# Nanobody design review: a bacterial nucleotidyltransferase substrate binding protein

The target was a bacterial protein of the nucleotidyltransferase substrate binding family.

Target sequence: MERLKKRLEVAKKALMTLQELESEPESKMRRDATIQRFEYSFEAMWKAAKQYLNDIEGLDLGSPKGVIRACFQVGLLTQAQTRLALAMTDARNLTSHTYNESLADNIFSKIKDYHTLMSECLNSLETKILSLSDSDD

Starting nanobody, numbered sequentially along the chain: QVQLVESGGGLVQPGRSLRLSCAASGYSISDYIVAWYRQAPGKQRELVASILSGGSTDYADSVKGRFTISRDNGKNTVYLQMNSLKPEDTAVYYCNVLSKDYWGQGTQVTVSS

Co-folded model of the target and the binder:
Amino acid sequence: MERLKKRLEVAKKALMTLQELESEPESKMRRDATIQRFEYSFEAMWKAAKQYLNDIEGLDLGSPKGVIRACFQVGLLTQAQTRLALAMTDARNLTSHTYNESLADNIFSKIKDYHTLMSECLNSLETKILSLSDSDD
Amino acid sequence: QVQLVESGGGLVQPGRSLRLSCAASGYSISDYIVAWYRQAPGKQRELVASILSGGSTDYADSVKGRFTISRDNGKNTVYLQMNSLKPEDTAVYYCNVLSKDYWGQGTQVTVSS
């Protein structure tokens, strides 16, 4: 429970840093910073979901897509959220190629929706944990 | 709370077209992901198409190339254009805002000779 709460805190802070850029004027610098914050928000989120599945559901998944599919099976994600999360994973895997301006712009154009998805998933995890226990171990 | 009303369903012959509308009231859908689902009798509700706030689209394999989802934020409406309809497309069609847990009554589409 302590490790899971720490991973949720990391994910929440990461998503806040990503959201903060939405108020900035658009520029290549903002775009590149947004993609970087998306990268570490994605990593923090899937690691938090992986920890939840392990600690609460008894499932040990070794990949982001495996974690996403398991989240659907246990009722954390709807069908539409699952498809978007899988597409988001593909976008995350392409971020190492954003030296390509067209690819960078394409990924950037979707990050607002990815942020919304990740924030909803974080809220669902927190709600599940609160319903099970609100003590800090 | 977003209120969504589905319309445009009907009885049509195979190979024909219909356009469904998902009109929102009391709330702007411009910042939301909107999805169309369908549910045939005795089947689970399945995702048909979705559209992101920025306009990017996704489709179930069974409708790809035949159906087109679009949005008109000025009319606060999302559309589903359904071409080359097949009897297998017979279902009640629902629209849903991804971040909201609201389902209307849907609109019936029946494809039969």
């Amino acid at each position: 429970m302590e490790r899971l709460k720490k991973r949720l805190e990391v994910a929440k802070k990461a998503l806040m840093t990503l959201q903060e850029l939405e108020s900035e004027p658009e520029s290549k610098m903002r775009r590149d910073a947004t993609i970087q914050r998306f990268e570490y928000s994605f990593e923090a989120m899937w690691k938090a979901a992986k920890q939840y599945l392990n600690d609460i559901e008894g499932l040990d998944l070794g990949s982001p897509k495996g974690v996403i599919r398991a989240c659907f099976q246990v009722g954390l994600l709807t069908q539409a959220q699952t498809r978007l999360a899988l597409a988001m994973t593909d976008a995350r895997n392409l971020t190492s190629h954003t030296y390509n301006e067209s690819l960078a712009d394409n990924i950037f154009s979707k990050i607002k929706d990815y942020h919304t998805l990740m924030s909803e998933c974080l809220n669902s995890l927190e709600t599940k944990i609160l319903s099970l226990s609100d003590s800090d171990d | 709370q977003v209120q969504l009303v589905e319309s445009g369903g009907g009885l049509v012959q195979p190979g024909r077209s219909l356009r469904l509308s998902c009109a929102a009231s009391g709330y702007s859908i411009s910042d939301y992901i909107v999805a169309w689902y369908r549910q045939a009798p005795g089947k689970q509700r399945e995702l048909v198409a979705s559209i992101l706030s920025g306009g990017s689209t996704d489709y179930a394999d069974s409708v790809k190339g035949r159906f087109t989802i679009s949005r008109d934020n000025g009319k606060n409406t999302v559309y589903l254009q359904m071409n080359s309809l097949k009897p297998e497309d017979t279902a009640v069609y629902y629209c849903n805002v991804l971040s909201k847990d609201y389902w209307g009554q849907g609109t019936q589409v029946t494809v039969s000779s």

All structures and binding effects described here were computed rather than measured.

## CDR2 and its neighbours in CDR1

The first variant was L52->I/G54->L/S56->Y, and predicted affinity worsened sharply. In the starting binder's CDR2, L52 lay against target L84 and D113, while G54 grazed target D113 and S56 grazed target K110. The variant could not be placed reliably on the target. Added bulk may have crowded the loop, but no single mutation could be blamed.

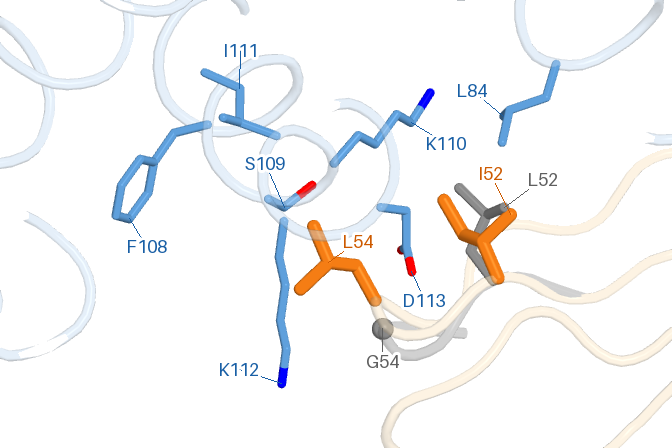
L52->I/G54->L overlaid on the earlier pose near target L84, K110 and D113, with old side chains gray, new ones orange and target residues blue. These views use one predicted model apiece and draw its polar contacts as dashes; some don't hold up in repeat predictions, and the text doesn't count them.

If L52->Y/S53->E was applied instead, binding was predicted to drop steeply. Binder S53 had formed hydrogen bonds with target D113, including through backbone, and the variant had no dependable pose. A glutamate beside that aspartate could be repelled, although the larger residue at 52 may also have contributed.

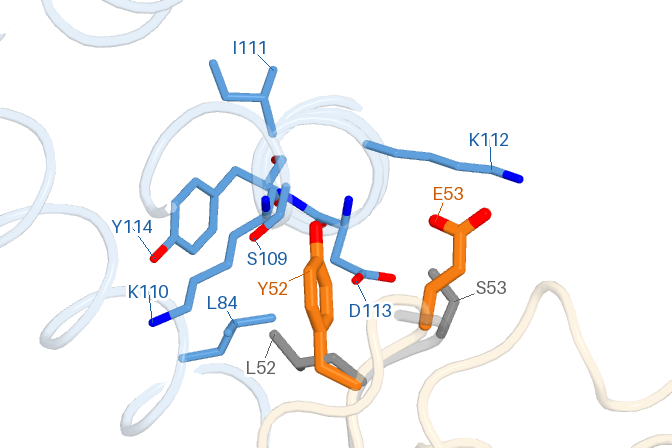
L52->Y/S53->E overlaid on the earlier pose, with target L84, D113 and Y114.

When introduced into the starting binder, I33->R/A35->T/D58->Y severely impaired modelled binding. In CDR1, I33 had rested on target D113 and A35 had lightly touched target A80, while D58 in CDR2 had formed a salt bridge with target R83. No convincing complex emerged. Removing the bridging charge and adding a charge at a packing position were both plausible causes.

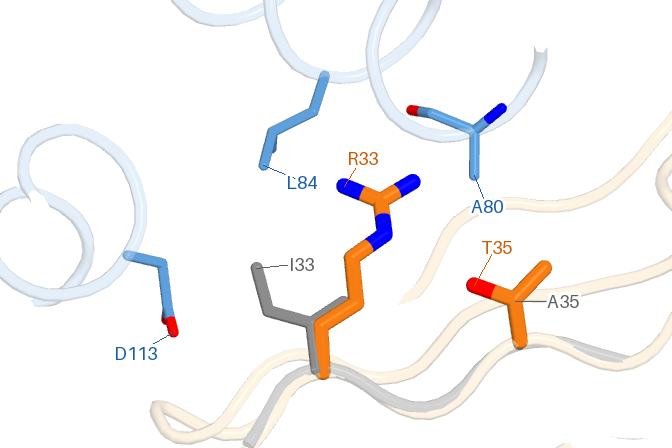
I33->R/A35->T overlaid on the earlier pose, with target A80, L84 and D113.

In models of the complex, the Y32->K variant bound more favorably than the starting design and became the current lead. Neither tyrosine nor lysine at this CDR1 position kept a steady contact with the target, and the neighbouring binder D31 lost its salt bridge to target K112. The contacts did not explain the gain.

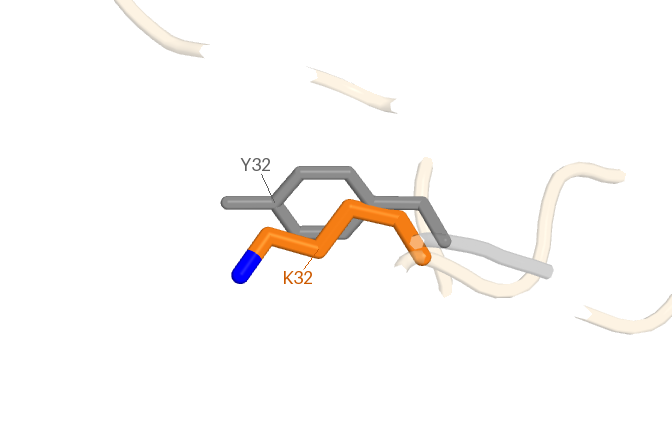
Y32->K, with no target residue near enough to be drawn.

Next came S53->G/Y59->H, for which predicted affinity fell far below that of the current lead. In CDR2, S53 had hydrogen-bonded to target D113, and Y59 had made a backbone hydrogen bond with target R83. Glycine removes the serine hydroxyl and makes a loop more flexible, which might explain why no reliable pose was found, but its effect could not be separated from the histidine's.

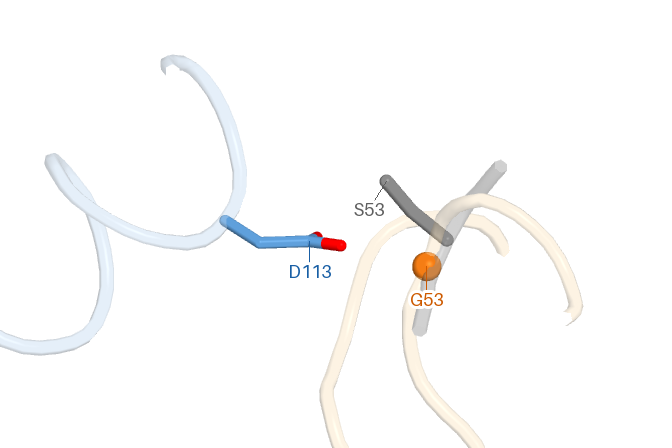
S53->G beside target D113.

## CDR1, CDR3 and the contacts with target R83

With D31->N/S56->T/L98->A applied, predicted binding went up, and all three mutations were carried forward. The binder shifted on the target. Where S56 had only brushed target K110, T56 packed against target D113 and formed side-chain and backbone hydrogen bonds with it, and binder G54 added a backbone hydrogen bond to the same aspartate. In CDR3, L98 had covered target A80, Q81 and L117, whereas A98 kept only Q81. Binder position 31 traded a faint contact with target K112 for faint ones with T116 and E120.

Binder I33 also moved from target D113 onto L84 and E120, while the framework lost the hydrogen bonds from Y37 to target A80 and from L47 to target Q79. The smaller residue at 98 may have let CDR2 settle around D113, though no mutation was tested alone.

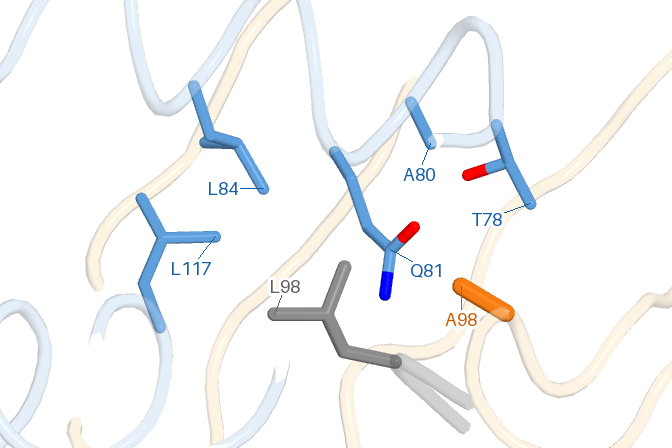
L98->A among target T78, A80, Q81, L84 and L117.

Introducing Y59->Q/S99->N impaired predicted binding, and the pair was dropped. Binder Q59 preserved the backbone hydrogen bond with target R83, and N99 in CDR3 lay against target E120 as serine had. However, binder A98 lost its packing against target Q81, suggesting that a larger neighbour might have displaced it.

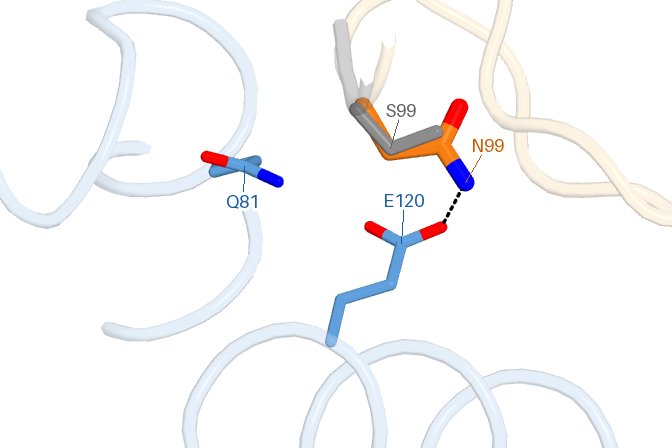
S99->N with target Q81 and E120.

In the modelled complex, the I33->R/D58->T variant bound far less favorably than the current lead. Binder I33 had packed against target L84 and E120, and binder D58 had both leaned on target R83 and paired with its charge. As with the earlier variant that combined arginine at 33 with loss of D58, no trustworthy pose remained. Which change mattered more was unresolved.

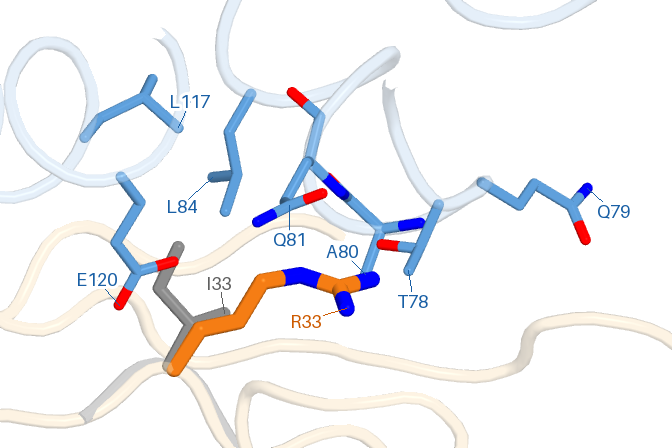
I33->R overlaid on the earlier pose, with target L84, L117 and E120.

The next variant was K32->L/S50->G/A98->S, and predicted affinity worsened. Binder position 32 still only skimmed target E120, and glycine at 50 in CDR2 gave up serine's light contacts with target A80 and L84. Binder S98 stayed against target Q81 and added packing and a hydrogen bond with T78. The framework hydrogen bonds from Y37 and L47 returned, and binder D58 reached target L84. These mostly added contacts did not account for the decline, and the current lead stood.

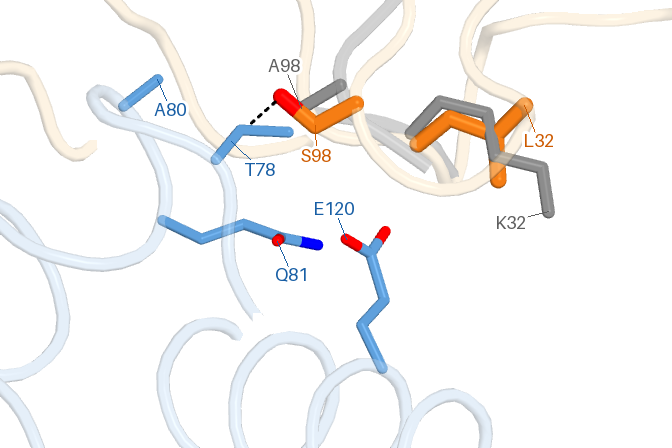
A98->S/K32->L with target T78, A80, Q81 and E120.

If I33->K/S53->R/Y59->L was applied, binding was expected to fall substantially. In the current lead, I33 sat against target L84 and E120, S53 now only grazed target D113 and T116, and Y59 held its backbone hydrogen bond with target R83. The variant found no settled position. Nearby target acids might seem to invite lysine and arginine, but these long, charged side chains may not have fitted.

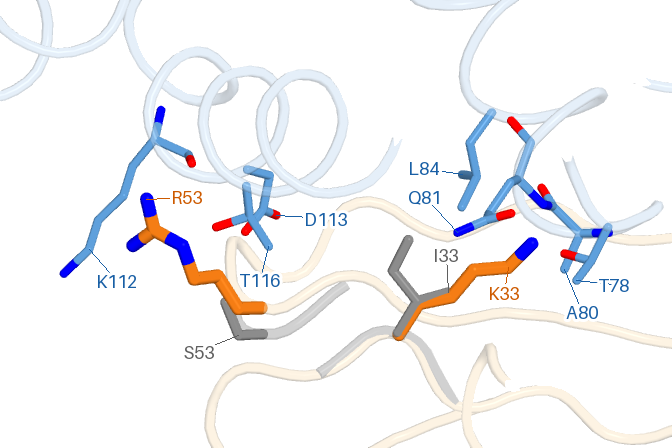
I33->K/S53->R overlaid on the earlier pose, with target L84, K112, D113 and T116.

When introduced together, A35->S/S99->A improved predicted binding, and both joined the current lead. Their own contacts were unchanged: binder position 35 still brushed target A80, and 99 still rested on target E120. Elsewhere, binder I33 extended its packing to target L117, and framework Y37 regained its hydrogen bond to the backbone of target A80. The benefit may therefore have come indirectly, through better seating of nearby residues.

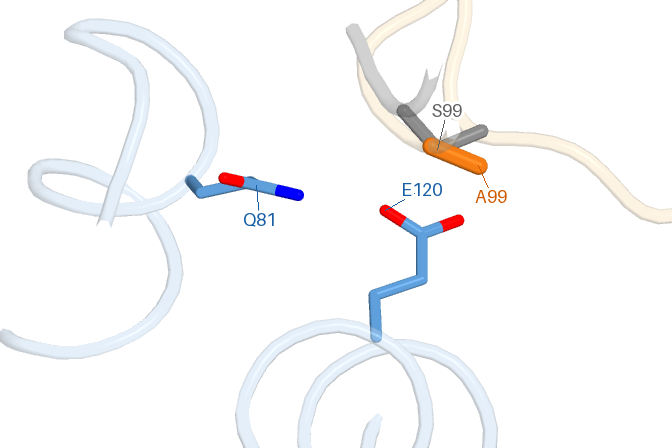
S99->A with target Q81 and E120.

## The loops facing target Q81, L84 and D113

In computed complexes, the L52->Y variant bound far less favorably than the current lead. The tyrosine kept leucine's contacts with target L84 and D113 and also reached K110 and Y114, but the binder shifted. Binder S53 regained hydrogen bonds to target D113, and binder Y37 came against target R83 while losing its bond to A80. Binder I33 left target L117 and E120. This isolated mutation suggested that the ring made room for itself at the expense of more valuable contacts.

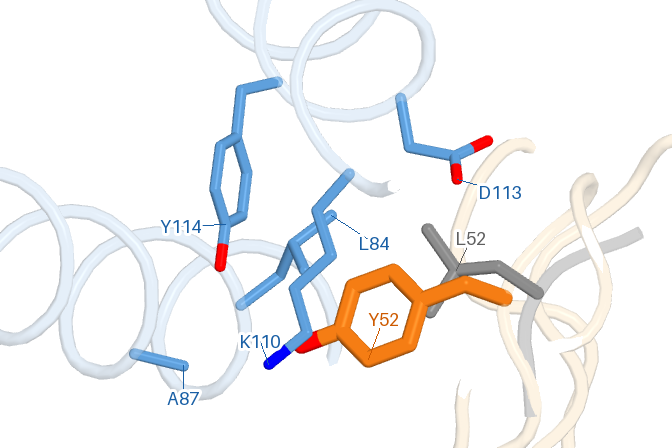
L52->Y with the old binder overlaid on the new pose, near target L84, K110, D113 and Y114.

For I33->L/S35->N/L52->I, predicted affinity worsened greatly. Binder I33 had spanned target L84, L117 and E120, S35 had sat just within reach of target A80, and L52 had rested on target L84 and D113. The variant could not be positioned with confidence. Exchanging leucine and isoleucine preserves hydrophobicity but moves the branch point, so shape may have mattered, as may the larger residue at 35.

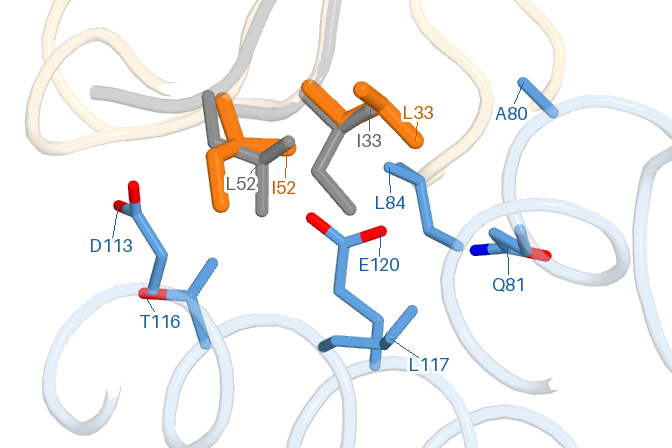
I33->L/L52->I overlaid on the earlier pose, with target L84, D113, L117 and E120.

With G55->Y/A98->I applied, computed binding went down sharply. Binder G55 had made only glancing contact with target D113, and A98 had lain against target Q81. No credible pose survived. Tyrosine may have strained the CDR2 turn, or isoleucine may have fitted poorly at 98, although leucine had been accommodated there in the starting pose.

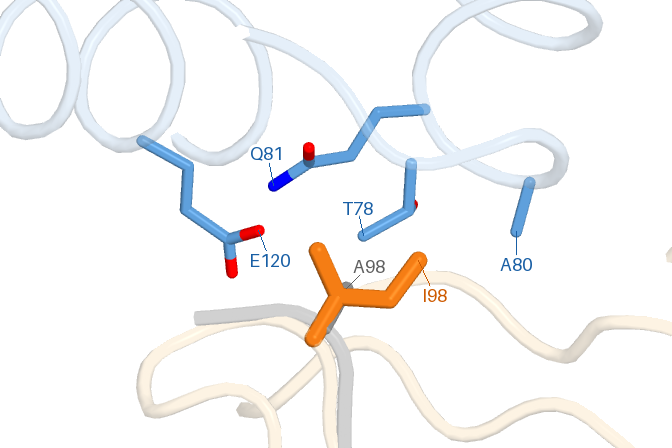
A98->I overlaid on the earlier pose, with target T78, A80, Q81 and E120.

Introducing L52->I/G54->D/A99->T severely impaired predicted binding. In the current lead, L52 packed against target L84 and D113, G54 made a backbone hydrogen bond with D113, and A99 met target E120. The variant's placement was too uncertain to assign contacts. Repulsion between the new aspartate and target D113 was a plausible cause, though the branched replacements at 52 and 99 could have shared the responsibility.

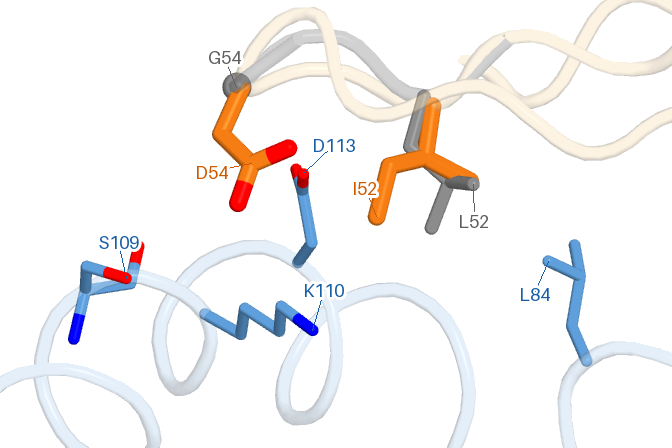
L52->I/G54->D overlaid on the earlier pose, with target L84, S109, K110 and D113.

## The interface as a whole

The best design carried D31->N/Y32->K/A35->S/S56->T/L98->A/S99->A. It was predicted to bind far better than the start, with a confidently modelled interface on a mostly helical target surface.

Final sequence: QVQLVESGGGLVQPGRSLRLSCAASGYSISNKIVSWYRQAPGKQRELVASILSGGTTDYADSVKGRFTISRDNGKNTVYLQMNSLKPEDTAVYYCNVAAKDYWGQGTQVTVSS

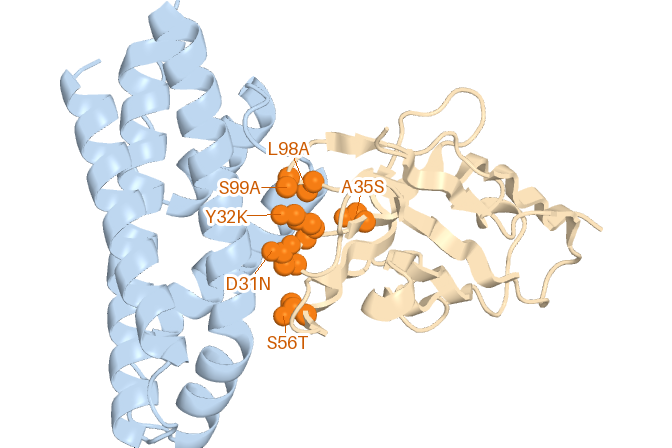
The final complex, with the target pale blue, the binder pale orange and side chains that differ from the start as orange spheres.

The predictions favored aliphatic packing around target L84, supplied by binder L52 and by I33, which also reached target L117 and E120. Target D113 was best met by neutral hydrogen-bonding partners, binder G54 and T56. Target R83 paired with acidic binder D58 and made a backbone hydrogen bond with Y59. Framework Y37 and L47, never mutated, covered the region of target Q79 and A80. In CDR3, small alanines at 98 and 99 suited target Q81 and E120, although each arrived with other mutations. Lysine at binder position 32 helped for reasons the contacts did not reveal.

The clearest change to avoid was tyrosine at binder position 52. Within combined mutations, the predictions also disfavored isoleucine at 52, positive charge at 33, loss of D58, and acidic or bulky residues in the turn from 53 to 56. Extra contacts alone did not ensure better predicted binding, which favored a compact CDR2 turn on target D113 with the hydrophobic packing and the salt bridge to R83 intact.